# Mutating a minibinder against a regulator from Alphaproteobacteria

The target is a regulator from Alphaproteobacteria, possibly a single domain of it: MTDSAEPTTVRRVRIMIVEDDALVALGIRCTLDELGYEVCGVAASEPEALALAGRTQPELALMDIRLRGPTDGIDTARRLRAEFGIRSVYLSAYTDHQTMSRITSTYPLGFVQKPYSAVQLRMALDLAVRRLGA

The starting binder is: MSEEEKIEKIREKIDYLRFLAYWDPRNIRKGIESGGADVEEIRKNIIYFLESMVEVLEEIERILKS

Modelled complex:
Amino acid sequence: MTDSAEPTTVRRVRIMIVEDDALVALGIRCTLDELGYEVCGVAASEPEALALAGRTQPELALMDIRLRGPTDGIDTARRLRAEFGIRSVYLSAYTDHQTMSRITSTYPLGFVQKPYSAVQLRMALDLAVRRLGA
Amino acid sequence: MSEEEKIEKIREKIDYLRFLAYWDPRNIRKGIESGGADVEEIRKNIIYFLESMVEVLEEIERILKS
Repeated sequence: MTDSAEPTTVRRVRIMIVEDDALVALGIRCTLDELGYEVCGVAASEPEALALAGRTQPELALMDIRLRGPTDGIDTARRLRAEFGIRSVYLSAYTDHQTMSRITSTYPLGFVQKPYSAVQLRMALDLAVRRLGA
Repeated sequence: MSEEEKIEKIREKIDYLRFLAYWDPRNIRKGIESGGADVEEIRKNIIYFLESMVEVLEEIERILKS
């Protein structure tokens, strides 16, 4: 037993990445691994995200708003919450009021600015995990 | 750490604070306005937002001192 236990919380939160650009997704996965999170997998579309959620039971989704196909990441986040109770952290930008209203209506855990650094991703996830564990 | 590295690390954190301040209060407001949000959950979300801001400011201070 060590008396040097600091307020640092060691938590292995399971994260699903929803991103259709494979190189971007790989970069996110590498960053999450370095930060000590468990990556359940990567989904490039809404159907893949729903299937992955059912198989791996992620605790949160890191969600790119722009996805190829008929549905965007906001639609995907809404379904993940409705069907699995999974809340999202969006990879987003400053945006107009209408898009902001769509995003906040999915009741996300947090937001990460694009483009982002590993430090910015860490800070956003620290907050999101705190909210998840409440 | 060089002065240029300090400035860049601080800029990263300031950018985070600006983005958080843009989105998070609006997200909390939406939870309140929807009428379905648990009062306790809203209270925790405000506290966590404030705690996150303070923690990032403390990190900036540590960089300035390093």

All structures and binding changes here are computed rather than measured, reflecting how a predictive model judges each variant's interface.

## Round 1: K44R and N45A

On the binder's second helix, Lys44 grazes target Ala134, while Asn45 hydrogen-bonds to target Tyr107 and Arg131. What happens when they become arginine and alanine?

Predicted binding is far weaker, and the starting design remains the baseline. No reliable complex emerges. Arginine preserves the charge, whereas alanine cannot make side-chain hydrogen bonds, so N45A is the likelier cause.

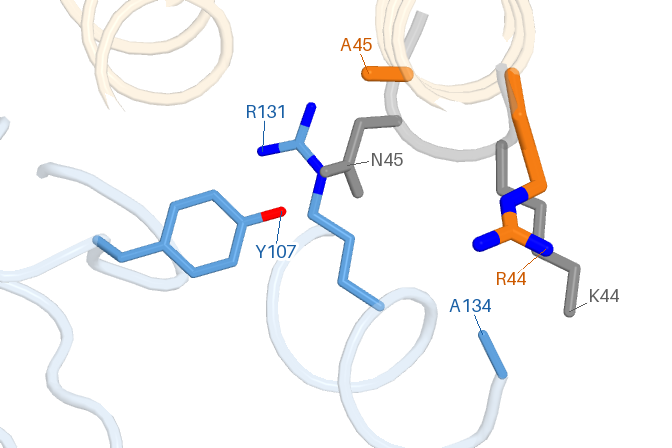
N45A and K44R are overlaid on the earlier pose near target Tyr107, Arg131 and Ala134, with old side chains gray, new ones orange and target residues blue. In every panel, a dashed line is a polar contact in that particular model; only those that persist from model to model count as bonds in the text.

## Round 2: D15Y and Y22L

On the binder's first helix, Asp15 brushes target Gln113 and Gln120. Binder Tyr22 rests against target Tyr94 and Met100 and hydrogen-bonds to the Thr95 backbone. Can the helix gain one ring and give up another?

The calculation strongly disfavors the trade and cannot place the binder with confidence. Leucine lacks tyrosine's hydroxyl, and a ring at position 15 may crowd the interface.

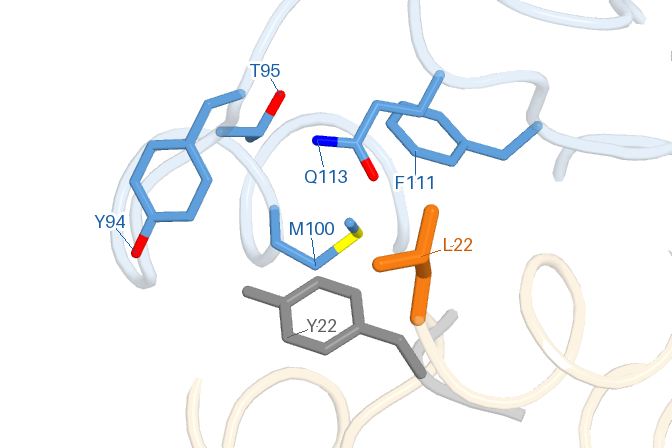
Y22L is shown with target Tyr94, Thr95 and Met100.

## Round 3: F19N and Y48R

Binder Phe19 nestles among target Ser92, Ala93, Tyr94, Phe111, Val112 and Gln113. Binder Tyr48 lies against target Arg130, Arg131 and Ala134. Can polar side chains replace these rings?

Predicted affinity is much lower, with no dependable pose. Asparagine probably covers the largely nonpolar patch poorly, and Arg48 would bring positive charge beside the target's arginines.

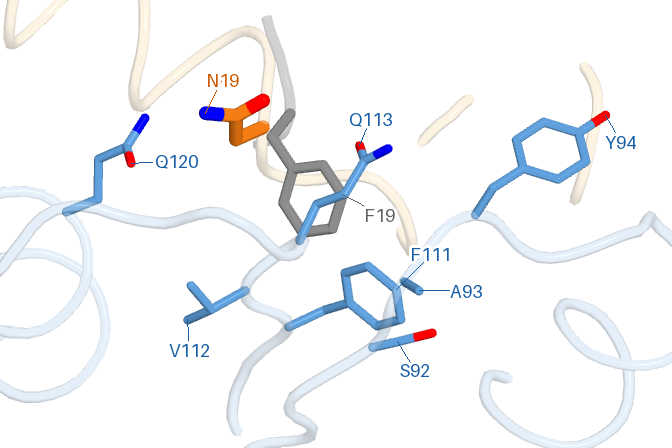
F19N is shown with target Tyr94, Phe111 and Gln113.

## Round 4: K44L and Y48W

Suppose binder Tyr48, beside those same arginines, becomes tryptophan, while Lys44, at the edge of target Ala134, becomes leucine. Which way does the prediction move?

Predicted binding is essentially unchanged, so the baseline stays. Trp48 covers the same target residues, Leu44 makes no lasting contact, and binder Asn45 loses its packing against target Arg131. Either ring seems able to lie along the arginine side chains.

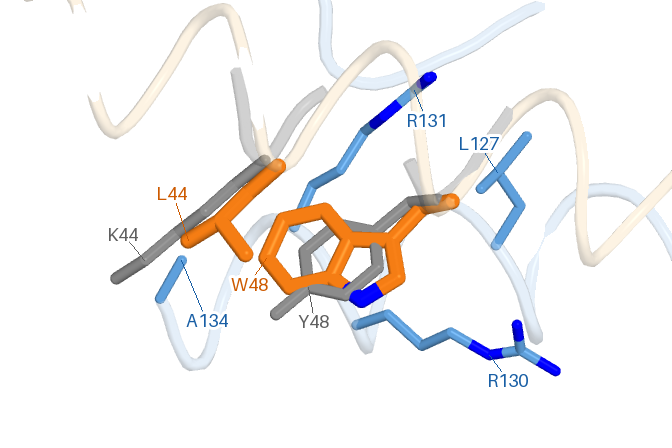
Y48W and K44L are shown with target Arg130, Arg131 and Ala134.

## Round 5: D24Q and S52L

Binder Asp24 forms a salt bridge with target Arg131, and binder Ser52 touches target Leu127. What follows from neutralizing the first and making the second hydrophobic?

The pair is heavily disfavored, and the binder's placement becomes uncertain. Glutamine cannot offset the arginine's charge, and leucine may fit poorly despite its nonpolar neighbor.

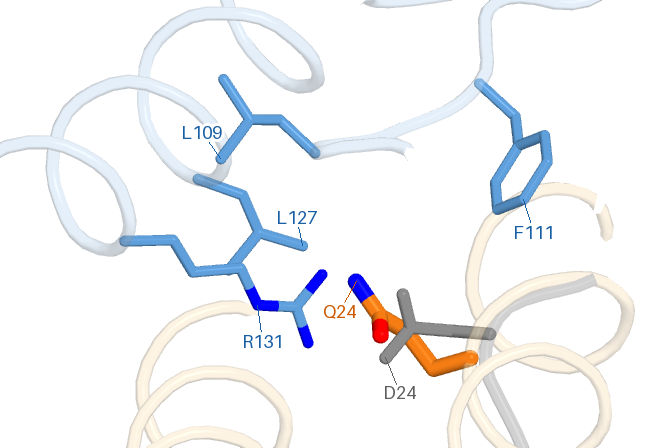
D24Q is overlaid on the earlier pose near target Phe111, Leu127 and Arg131.

## Round 6: K30I and E51Q

Binder Lys30 hydrogen-bonds to target Ser101 and leans on Thr104, while binder Glu51 pairs with target Arg130. How does removing both charges play out?

Predicted affinity falls sharply, leaving no trustworthy pose. Losing the hydrogen bond, the salt bridge or both could account for it.

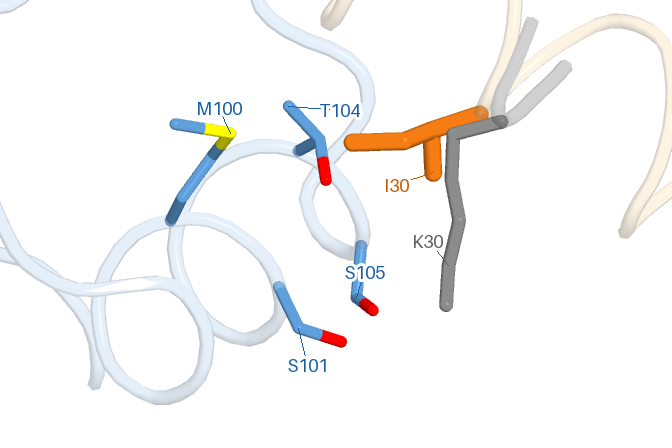
K30I is overlaid on the earlier pose near target Ser101 and Thr104.

## Round 7: D15E and E51K

What if binder Asp15, which skims target Gln113 and Gln120, grows by one carbon, while binder Glu51, the partner of target Arg130, reverses its charge?

Predicted binding is much weaker. Neither new residue holds a steady contact, and binder Lys13, Asn27 and Asn45 lose packing against target Met123, Thr104 and Arg131, respectively. Together with round 6, this suggests that position 51 needs its acid, though neither round isolates it.

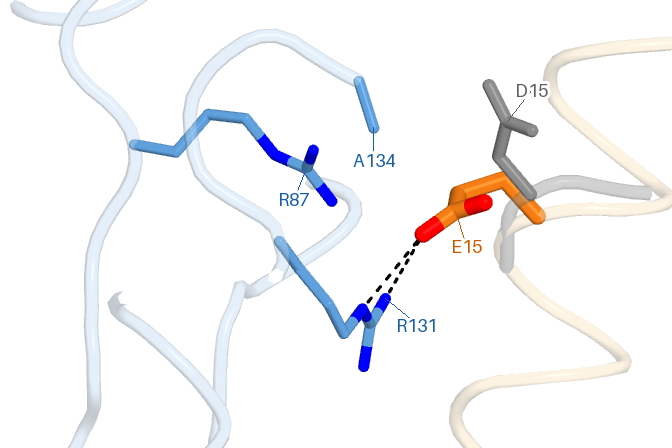
D15E is shown with the old binder overlaid on the new pose, alongside target Arg87, Arg131 and Ala134.

## Round 8: K44R and S52N

Binder Lys44 only just reaches target Ala134, and binder Ser52 sits against target Leu127. How do arginine and asparagine fare here?

Predicted affinity is higher, and both mutations enter the baseline. Asn52 still meets Leu127, while Arg44 has no consistent partner. Binder Glu41 loses its contacts with target Tyr107, and binder Asn45 loses a hydrogen bond to target Arg131, so the contacts do not explain the gain. K44R is tolerated here, which adds to the suspicion of N45A in round 1.

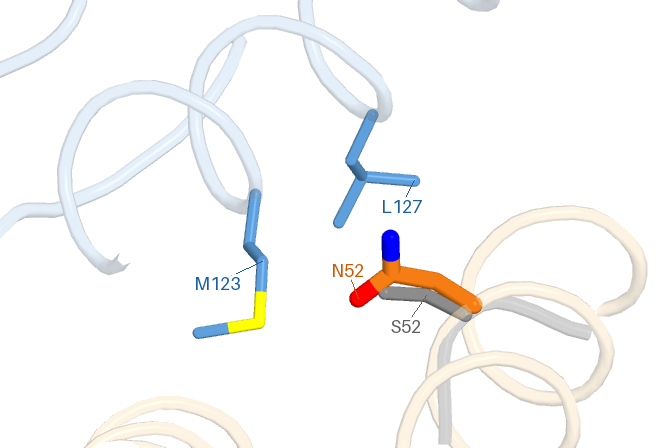
S52N is shown with target Met123 and Leu127.

## Round 9: E12R and E41D

Binder Glu12 hydrogen-bonds to target Ser117 and, through its backbone, Gln120. Binder Glu41 forms a salt bridge with target Arg87. What comes of reversing one charge and shortening the other's reach?

Predicted binding weakens greatly. The pose shifts: Arg12 holds Gln120 but loses Ser117, and Asp41 gives up the bridge, merely grazing target Tyr107. Binder Tyr22 leaves target Met100, and binder Trp23 leaves target Ile103 and Thr104. The glutamates may help hold the binder in register.

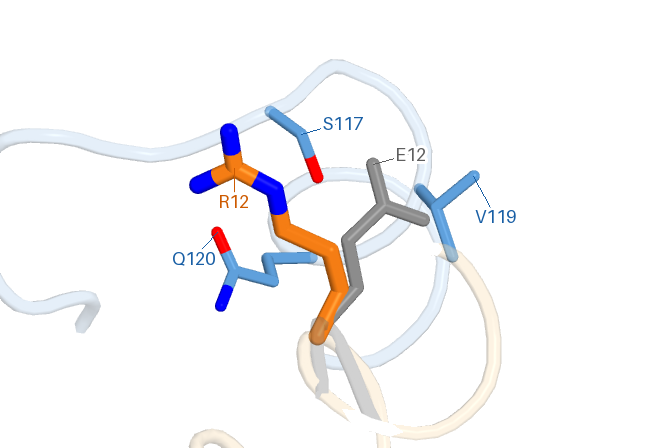
E12R is shown with target Ser117, Val119 and Gln120.

## Round 10: G36V and F49L

Gly36, in the binder's loop, has only glancing contact with target Arg81 and Tyr107, as does binder Phe49 with target Leu127 and Arg131. Does changing such marginal residues matter?

Predicted binding is stronger, and this variant becomes the baseline. Val36 settles against Tyr107, while Leu49 stays marginal. Binder Trp23 gains target Pro108, and binder Asn52 hydrogen-bonds to the backbone of target Met123, although binder Glu12, Phe19 and Tyr22 shed some packing. Valine plausibly gives the tyrosine ring a nonpolar surface to rest on, but either mutation could contribute.

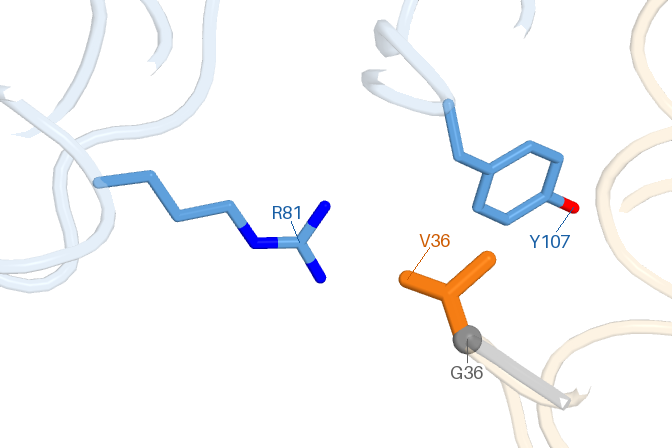
G36V is shown with target Arg81 and Tyr107.

## Round 11: E41V and L49Y

Binder Glu41 pairs with target Arg87, and binder Leu49 brushes target Leu127 and Arg131. How does the calculation treat valine and tyrosine in their places?

It strongly disfavors them and finds no convincing pose. As in round 9, losing the Arg87 salt bridge is a plausible cost, though the tyrosine may also interfere.

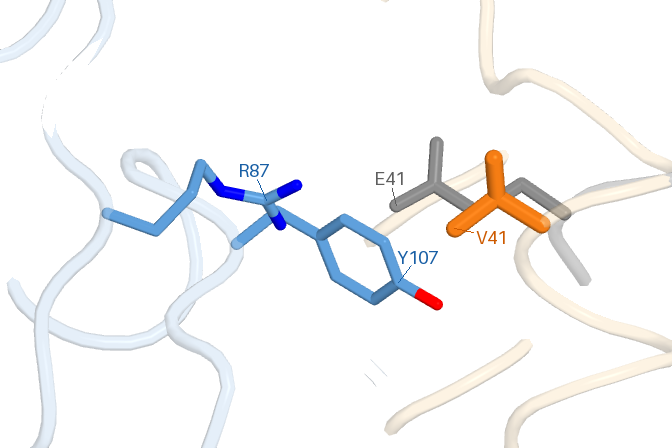
E41V is overlaid on the earlier pose near target Arg87 and Tyr107.

## Round 12: I42A and N52E

Binder Ile42 presses against target Tyr107, while binder Asn52 bonds to the target's Met123 backbone and touches Leu127. What happens if we trim one and charge the other?

Predicted affinity is far lower. Ala42 scarcely reaches Tyr107, Glu52 keeps Leu127 but loses the hydrogen bond, and binder Glu12 parts from target Val119. A carboxylate cannot donate a hydrogen bond to a backbone carbonyl, which may compound the thinner packing.

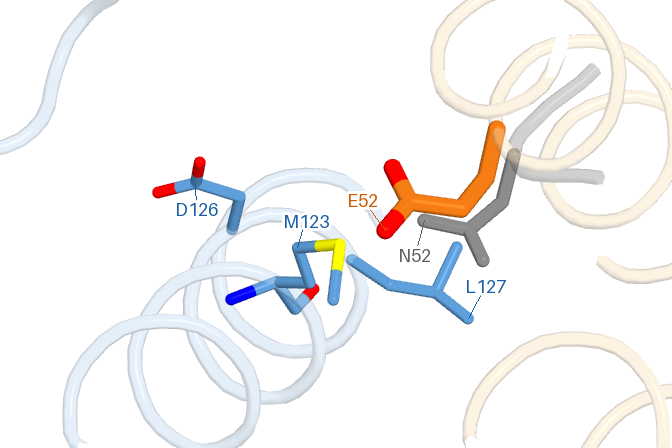
N52E is shown with target Met123, Asp126 and Leu127.

## Round 13: W23S and I47R

Binder Trp23 spreads across target Met100, Pro108, Gly110 and Phe111, whereas binder Ile47 has no regular target contact. What should we expect from serine and arginine?

Predicted affinity is about the same, and neither mutation is kept. Ser23 touches only Phe111, and Arg47 finds no stable partner. Binder Phe19, Tyr22 and Asn27 pick up target Val112, Met100 and Phe111, respectively, perhaps compensating for the missing ring.

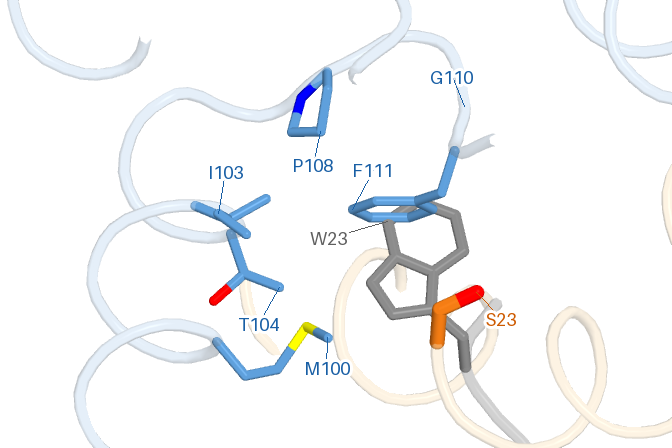
W23S is shown with target Met100, Pro108, Gly110 and Phe111.

## Round 14: E12F and Y16Q

Binder Glu12 engages target Ser117, Val119 and Gln120. Binder Tyr16 lies over target Met123 and Ala124, hydrogen-bonding to the former's backbone. Can the aromatic ring move one helical turn?

Predicted binding drops steeply, and no pose is reliable. Phenylalanine cannot keep the Ser117 hydrogen bond, and glutamine probably replaces tyrosine's broad surface poorly.

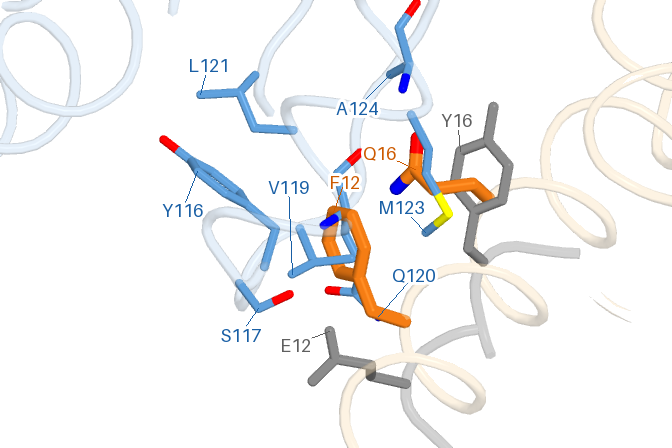
E12F and Y16Q are overlaid on the earlier pose near target Ser117, Gln120, Met123 and Ala124.

## Round 15: N27D and N45A

Binder Asn27 contacts target Thr104, Tyr107 and Pro108, hydrogen-bonding to the proline's backbone. Binder Asn45 bonds to target Tyr107 and, through its backbone, Arg131. What does replacing both amides do?

Predicted affinity is much lower, and the complex is poorly defined. Proline's backbone can only accept a hydrogen bond, which charged aspartate cannot supply, but N45A is already suspect.

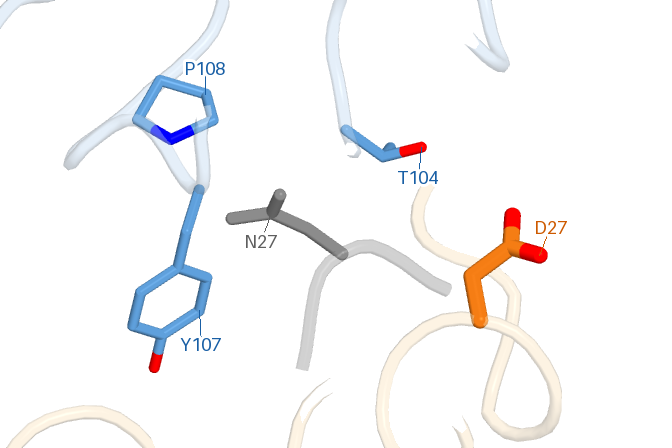
N27D is overlaid on the earlier pose near target Thr104, Tyr107 and Pro108.

## Round 16: N27D and E59D

What if that mutation beside target Pro108 comes instead with a shortening of binder Glu59, the salt-bridge partner of target Arg122?

Again predicted binding is far weaker, without a credible pose. N27D is the common thread, although Asp59 may also fall short of Arg122.

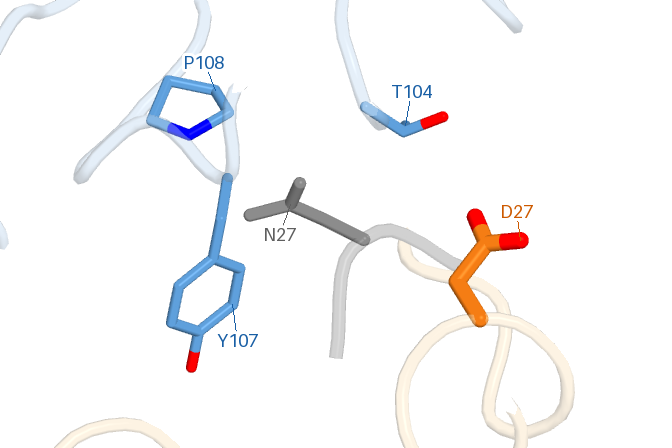
N27D is drawn on the earlier pose beside target Thr104, Tyr107 and Pro108.

## The design with G36V, K44R, F49L and S52N

The best design combines rounds 8 and 10, with a confidently modelled interface and far stronger predicted binding than the start: MSEEEKIEKIREKIDYLRFLAYWDPRNIRKGIESGVADVEEIRRNIIYLLENMVEVLEEIERILKS

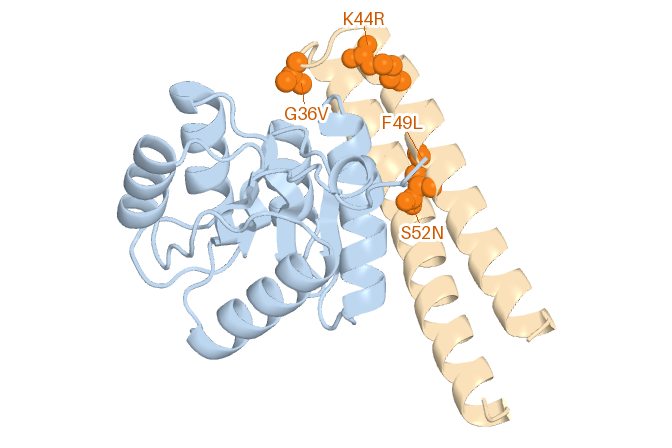
The final complex shows the target in pale blue and the binder in pale orange, with side chains that differ from the start as orange spheres.

What does this target want from a binder? Because the mutations come in pairs, preferences at single positions are inferences.

The predictions favor a nonpolar center, with the binder's aromatic Tyr16 and Phe19 against target Met123 and Phe111, and binder Leu20 and Val56 against target Leu127 and Met123. They also favor branched hydrophobic side chains at binder positions 36 and 42, around target Tyr107, and an aromatic ring at 48, along target Arg130 and Arg131.

Around that center, they favor acids facing the target's arginines: binder Asp24 for Arg131, Glu41 for Arg87, Glu51 and the unvaried Glu55 for Arg130, and Glu59 for Arg122. Hydrogen bonds appear to matter too. Binder Asn27 and Asn52 donate to the target's backbone, while binder Glu12 and Asn45 engage target Ser117 and Tyr107.

The calculation disfavors variants that neutralize, reverse or shorten the tested salt-bridging acids, turn the backbone-bonding asparagines into acids, or strip the rings from binder positions 16 and 19. It also disfavors the pairs that remove binder Tyr22, Lys30 or Asn45. Binder positions 23, 44 and 47 look more forgiving, and Trp23 shows that a residue can touch a broad patch of the target and still be replaceable in the predictions.